User: The target is signal recognition particle 19 kDa protein from Pyrococcus abyssi: MSKFVIWTSELDSRLSKKYGRVVPRNLAVERPSIEEIEEAAKSLGFKVLQVEREKLNPKLSGIDEDLRTYGRIIIESPYGKAKTLKIIAQKIRELRRRR

The starting nanobody, numbered sequentially along its chain, is: QVQLQESGGGLVQAGGSLRLSCAASGRSISDYNMGWYRQAPGKEREFVATILITGVTLYADSVKGRFTISRDNAKNTVYLQMNSLKPEDTAVYYCAASGDLPFIGSRYSASGIDYWGQGTQVTVSS

Here is the predicted structure of the unmutated complex.
């Protein structure tokens, strides 16, 4: 089990890797909310330790206001951070299709 | 509407290798998270490996580093390469497919699987 922080910016297809995106753009999602990440993590069985909705990733401090995205979540996962982000992004897409 | 047929099982000595195949028909495997589960006598069916729609691979801790899942979308087939086999790997191995990601965070659940194969026996002798 590994514990790590996930920022909304790390899955956001609108952002470059320079500004903190970790998931490859074709696997990322547009404007993911912290609520979407939390819902996806819980439905997959990842343990959610903490949700901080107002936090801004320091990598975004100089970015245009319309590209700013807030929030981070601390989770436990049996996988590495990079794989976990891709899994969460896939689940968000599944959840969005059902709406 | 998806049929899955496993092959490649058999008897092998400890330390040996086997390659399982799962041929799918009815639908393209590119639309599914594909996986392998196994069941030893008197035990519940347990997760072995999955390859997600995105290409992400996940493994049970007991097989990590020894087993490799892969797929060939053109042949509509999923593979499980099993190396360094141990007697505790003895089980019926089942191919599995799911359209949505199953519960995978703490313990994999077989209850989220949409389609199962009929299984192939793997026996590892000491």
């Amino acid at each position: 089990m590994s514990k790590f922080v996930i920022w909304t910016s790390e899955l956001d297809s609108r952002l470059s890797k320079k500004y903190g995106r970790v998931v490859p753009r074709n696997l990322a999602v547009e404007r993911p909310s912290i609520e979407e990440i939390e819902e996806a993590a819980k439905s997959l069985g990842f343990k959610v330790l903490q949700v901080e909705r107002e936090k801004l990733n320091p990598k975004l401090s100089g970015i245009d206001e319309d590209l700013r995205t807030y929030g981070r979540i601390i989770i436990e996962s049996p996988y590495g951070k990079a794989k976990t982000l891709k899994i969460i992004a896939q689940k968000i897409r599944e959840l969005r299709r059902r709406r | 509407q998806v049929q899955l047929q496993e092959s490649g099982g058999g008897l092998v000595q400890a330390g040996g290798s086997l390659r399982l195949s799962c041929a799918a028909s009815g639908r393209s495997i590119s639309d599914y998270n594909m996986g392998w589960y196994r069941q030893a006598p008197g035990k519940e069916r347990e997760f072995v490996a999955t390859i997600l729609i995105t290409g992400v691979t996940l493994y049970a801790d007991s097989v990590k580093g020894r087993f490799t899942i892969s797929r060939d979308n053109a042949k509509n087939t999923v593979y499980l390469q099993m190396n360094s086999l141990k007697p505790e790997d003895t089980a019926v191995y089942y191919c599995a497919a799911s359209g949505d990601l199953p519960f995978i965070g703490s313990r994999y659940s077989a209850s989220g699987i949409d389609y199962w194969g009929q299984g192939t026996q793997v026996t590892v002798s000491s």

Advisor: Every structure and binding outcome here is predicted from a modeled interface rather than measured.

User: Is the design with binder mutations valine 56 to aspartate, leucine 101 to glutamine and isoleucine 104 to aspartate predicted to bind better?

Advisor: No, predicted far worse. Originally, binder Val56 rests against target Lys83 and Lys86, while binder Leu101 and Ile104 cover target Leu44 and Ile87. The mutant cannot be placed reliably, so lost hydrophobic packing is only a plausible cause. The starting design remains the incumbent.

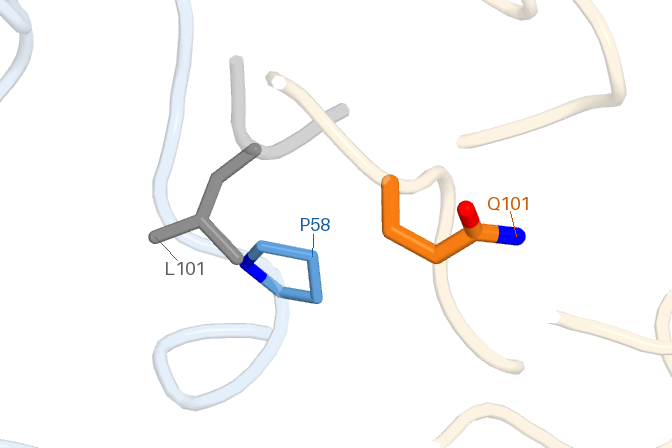
Leucine 101 to glutamine, with the old binder overlaid on the new pose, shows the old side chain gray, the new orange and target Pro58 blue. Throughout, dashed lines are the polar contacts of just the one model drawn; some don't hold up in repeat predictions, and the text doesn't count them.

User: Does combining leucine 58 to valine, leucine 101 to glutamine and glycine 105 to methionine beat the incumbent?

Advisor: No, its predicted binding is far poorer. Binder Val58 loses target Ile87, and binder Gln101 gives up packing against target Leu44, Ile87 and Lys91, although it hydrogen-bonds to Ile87's backbone. Binder Met105 adds contacts, but neighboring Ile104 leaves target Leu44. Poorer hydrophobic coverage may again be responsible.

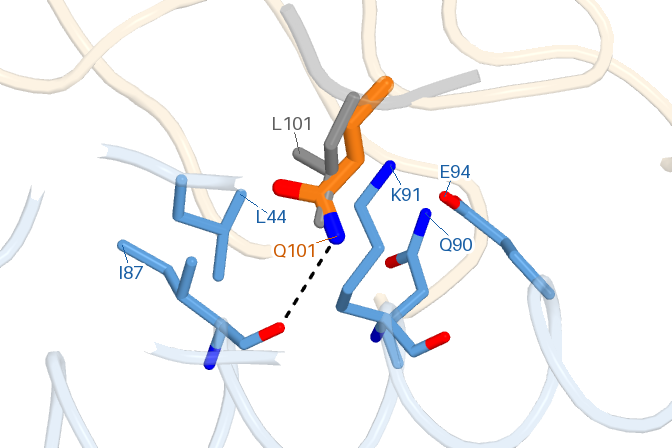
Leucine 101 to glutamine is shown with target Leu44, Ile87, Gln90, Lys91 and Glu94.

User: True or false: threonine 54 to valine, serine 106 to arginine and glycine 112 to alanine together weaken binding.

Advisor: False, predicted binding strengthens, making this the incumbent. With a methyl replacing its hydroxyl, binder residue 54 keeps target Leu27 and Gln90, adding Lys86 and a backbone hydrogen bond to Gln90. Binder residue 106 still only grazes the target and 112 makes no lasting contact, so Val54 is the likeliest contributor, though it is not isolated.

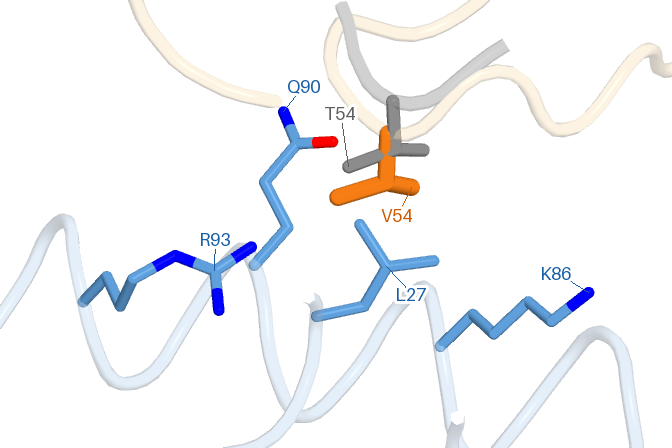
Threonine 54 to valine is shown with target Leu27, Lys86, Gln90 and Arg93.

User: Is the isoleucine 53 to lysine design a poorer binder than the incumbent?

Advisor: No, it is predicted better and is carried forward. Binder Lys53 touches target Gln90 as isoleucine does, but brings a like charge near target Arg97, while binder Ile104 loses packing against target Leu44. These contacts do not explain the gain.

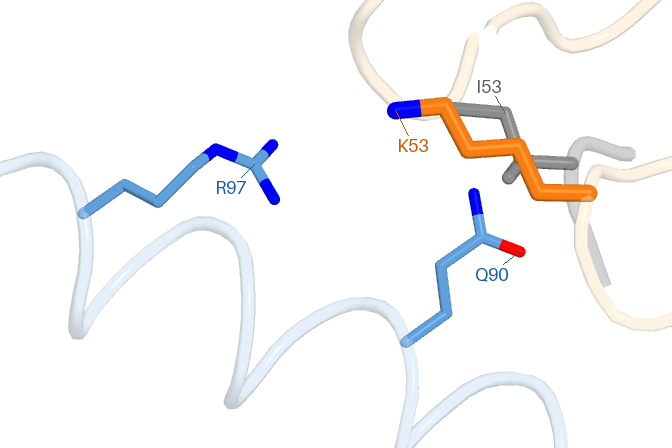
Isoleucine 53 to lysine is shown with target Gln90 and Arg97.

User: Judge lysine 53 to isoleucine, aspartate 100 to glutamate and proline 102 to glycine: does binding drop?

Advisor: No, predicted binding holds steady, and the incumbent stays. Binder Ile53 adds a backbone hydrogen bond to target Gln90, and the longer binder Glu100 trades proximity to target Glu94 for a salt bridge with Arg98. Binder Phe103, beside the new glycine, loses target Tyr79 and Ile87, perhaps cancelling those gains.

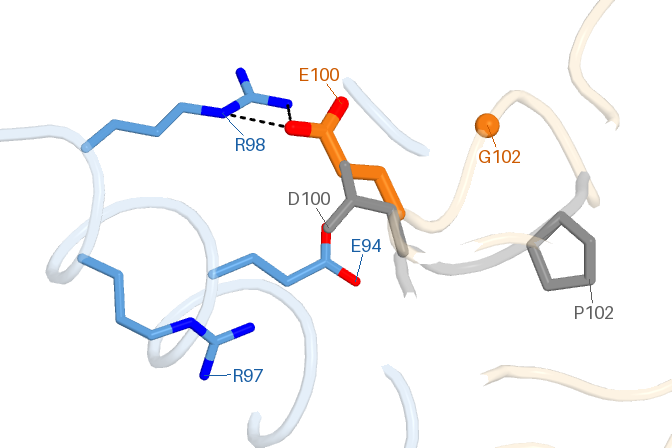
Aspartate 100 to glutamate and proline 102 to glycine are shown with target Glu94, Arg97 and Arg98.

User: Is the effect on affinity of proline 102 to glycine, phenylalanine 103 to leucine and tyrosine 108 to leucine positive, negative or null?

Advisor: Strongly negative, as modeled. Binder Leu103 keeps phenylalanine's partners, but binder Leu108 lacks a hydroxyl and loses the hydrogen bond to target Tyr79. Glycine may also loosen the binder's CDR3 loop. This design cannot separate those effects.

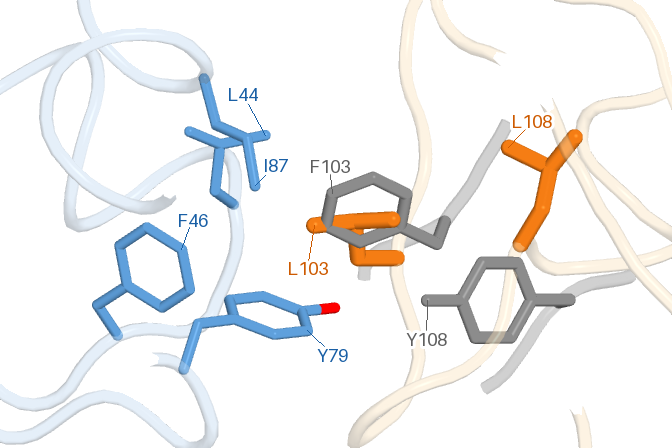
Phenylalanine 103 to leucine and tyrosine 108 to leucine are shown with target Leu44, Phe46, Tyr79 and Ile87.

User: Is the design with threonine 57 to glutamine, aspartate 100 to asparagine and glycine 105 to threonine predicted to bind better?

Advisor: No, predicted worse. Binder Gln57 keeps the backbone hydrogen bond to target Lys83, and binder Asn100 gains a hydrogen bond to target Arg98. However, binder Thr105 loses glycine's backbone bonds to target Leu44 and Tyr79, contacting Gly45, Phe46 and Pro78 instead. A side chain here may prevent the backbone's close approach.

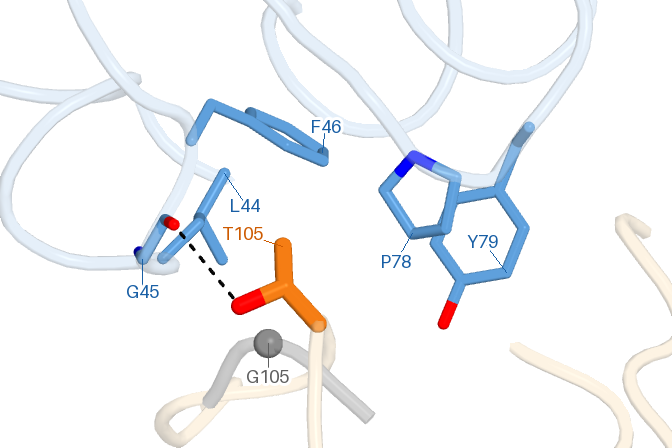
Glycine 105 to threonine is shown with target Leu44, Gly45, Phe46, Pro78 and Tyr79.

User: Do lysine 53 to tyrosine, valine 54 to threonine and leucine 101 to phenylalanine improve on the incumbent?

Advisor: No, predicted binding is much poorer. Binder Tyr53 gains a hydrogen bond to target Arg93, but binder Thr54 loses target Lys86. Binder Phe101 touches target Leu44 and Ile87 while giving up packing against Gln90, Lys91 and Glu94, suggesting that the rigid ring fits this helix less well than leucine.

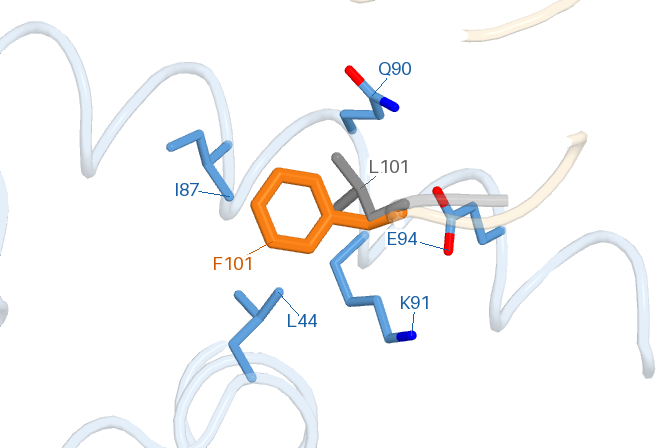
Leucine 101 to phenylalanine is shown with target Leu44, Ile87, Gln90, Lys91 and Glu94.

User: True or false: proline 102 to glycine alone weakens binding.

Advisor: True, predicted binding weakens. Binder Pro102 has no stable target contact, and glycine only brushes target Ser43 and Leu44. Yet binder Leu101 loses packing against target Gln90, Lys91 and Glu94. Proline's restricted backbone probably holds its neighbor in position.

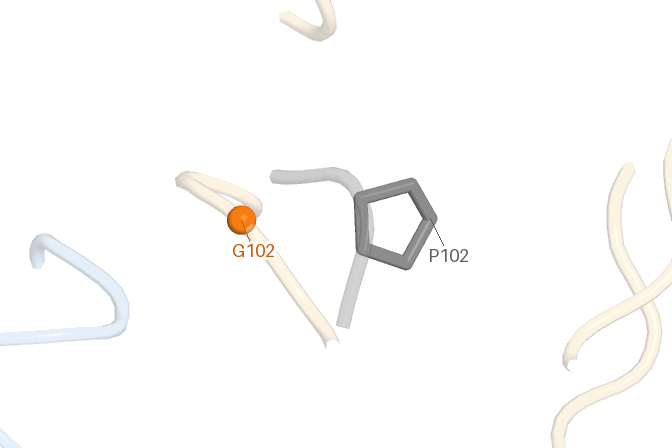
Proline 102 to glycine is shown with the old binder overlaid on the new pose and no target residue near enough to draw.

User: Is the valine 54 to tyrosine design a poorer binder than the incumbent?

Advisor: No, it is predicted equivalent, so valine stays. Binder Tyr54 still touches target Leu27 and Gln90, and reaches Arg93, but loses Lys86 and the backbone bond to Gln90. This position apparently has room for a larger side chain.

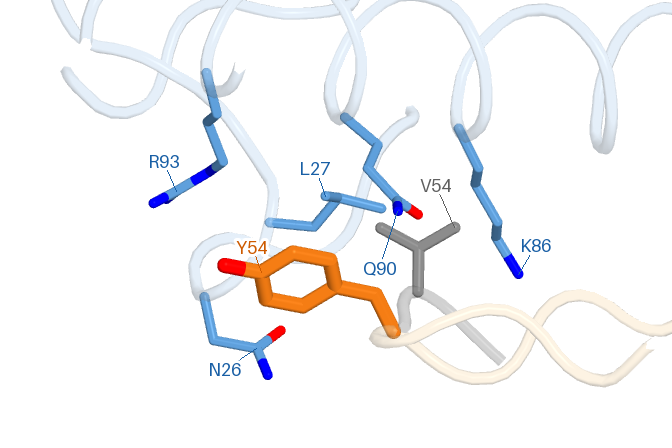
Valine 54 to tyrosine is shown with target Leu27, Lys86, Gln90 and Arg93.

User: Judge serine 28 to threonine, lysine 53 to arginine and leucine 58 to phenylalanine: does binding drop?

Advisor: Yes, predicted binding drops sharply. Binder residue 28 stays off the interface, Arg53 keeps lysine's contacts, and Phe58 adds target Ile87 to its contact with target Tyr79. Meanwhile, binder Leu52 and Phe103 lose those two partners, respectively. The ring may crowd them out, but the cause is uncertain.

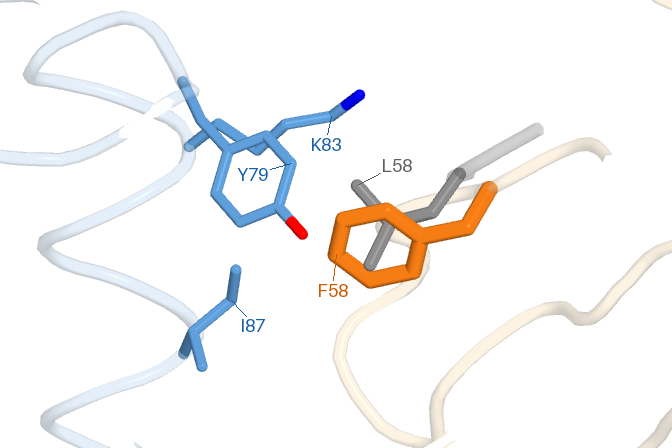
Leucine 58 to phenylalanine is shown with target Tyr79, Lys83 and Ile87.

User: Is the effect of valine 56 to glutamate, threonine 57 to aspartate and glycine 105 to leucine positive, negative or null?

Advisor: Strongly negative for predicted affinity. Binder Glu56 forms salt bridges with target Lys83 and Lys86 but loses Ile87, while binder Asp57 keeps the backbone bond. Binder Leu105 packs against the target's loops but forfeits glycine's hydrogen bonds to target Leu44 and Tyr79. The charge pairs apparently cannot compensate.

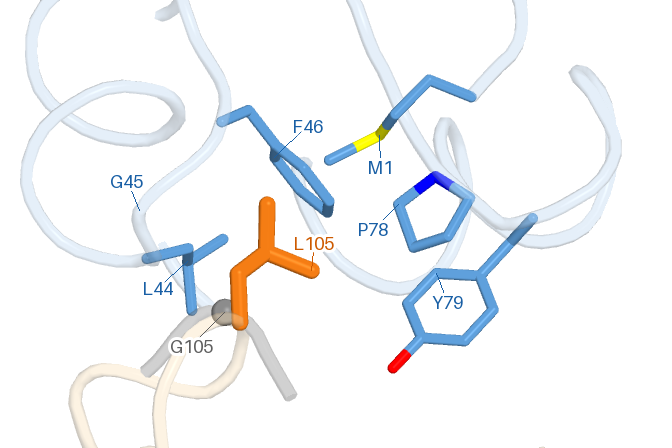
Glycine 105 to leucine is shown with target Leu44, Gly45, Phe46, Pro78 and Tyr79.

User: Is the phenylalanine 103 to methionine design predicted to bind better?

Advisor: No, predicted far worse. Binder Phe103 sits among target Leu44, Phe46, Tyr79 and Ile87, whereas methionine touches only Leu44 and Gly45. Binder Gly105 also loses its bond to target Tyr79. A flexible, unbranched side chain may brace the loop poorly.

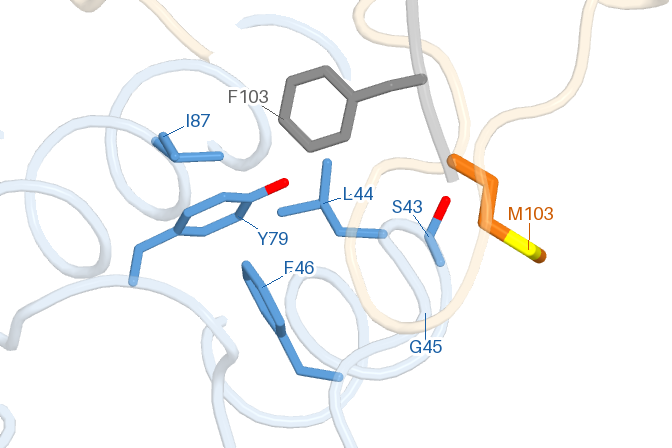
Phenylalanine 103 to methionine is shown with target Leu44, Gly45, Phe46, Tyr79 and Ile87.

User: Does combining lysine 53 to isoleucine, aspartate 100 to glutamate and phenylalanine 103 to leucine beat the incumbent?

Advisor: Yes, it is predicted slightly better and replaces it. Binder Ile53 removes the like charge near target Arg97 and adds a backbone bond to Gln90. Binder Glu100 bridges to target Arg98, though still near Glu94. Binder Leu103 retains only target Leu44, so lost packing alone cannot explain methionine's result. Ile53 and Glu100 may supply the gain, since together they also appear to offset proline 102 to glycine.

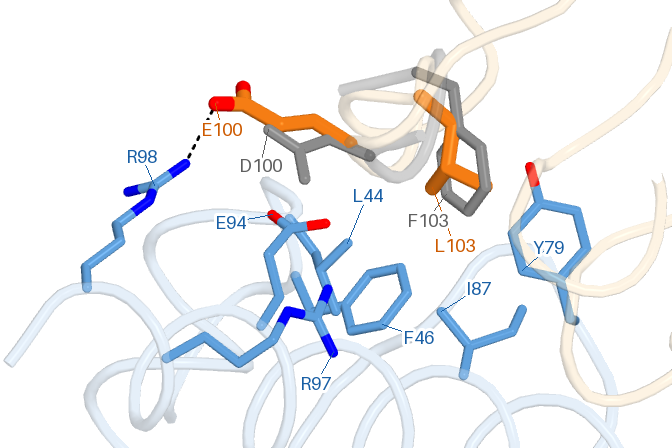
Phenylalanine 103 to leucine and aspartate 100 to glutamate are shown with target Leu44, Phe46, Tyr79, Ile87, Glu94 and Arg98.

User: Which design is best overall?

Advisor: That last one, predicted to bind far better than the start. It carries threonine 54 to valine, aspartate 100 to glutamate, phenylalanine 103 to leucine, serine 106 to arginine and glycine 112 to alanine: QVQLQESGGGLVQAGGSLRLSCAASGRSISDYNMGWYRQAPGKEREFVATILIVGVTLYADSVKGRFTISRDNAKNTVYLQMNSLKPEDTAVYYCAASGELPLIGRRYSASAIDYWGQGTQVTVSS

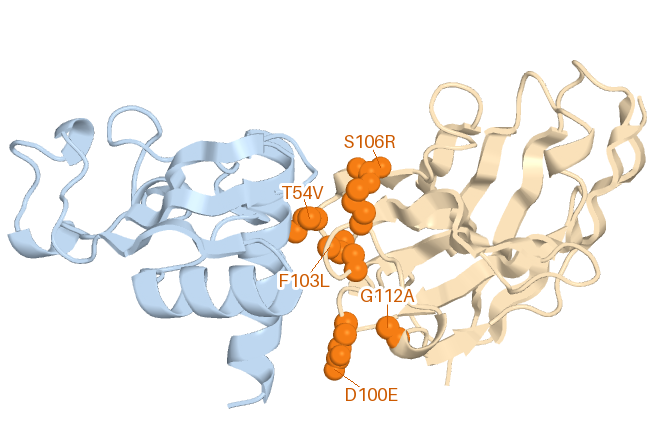
The final complex shows the target pale blue, the binder pale orange and side chains differing from the start as orange spheres.

User: What does this target want from a binder?

Advisor: The predictions favor hydrophobic packing around target Leu44, Tyr79 and Ile87, supplied by binder Val56, Leu58, Leu101 and leucine or phenylalanine at 103. They favor binder Pro102, probably for loop shape, and Gly105 and Tyr108 for hydrogen bonds. Near target Gln90, binder position 54 accepts valine or tyrosine and 53 lysine or isoleucine, while binder Glu100 can pair with target Arg98.

In the binder, they argue most directly against glycine at 102 and methionine at 103. With less certainty, because these mutations come in combinations, they disfavor glutamine or phenylalanine at 101, acids at 56 or 104, resizing Leu58, leucine at 108 and added bulk at 105.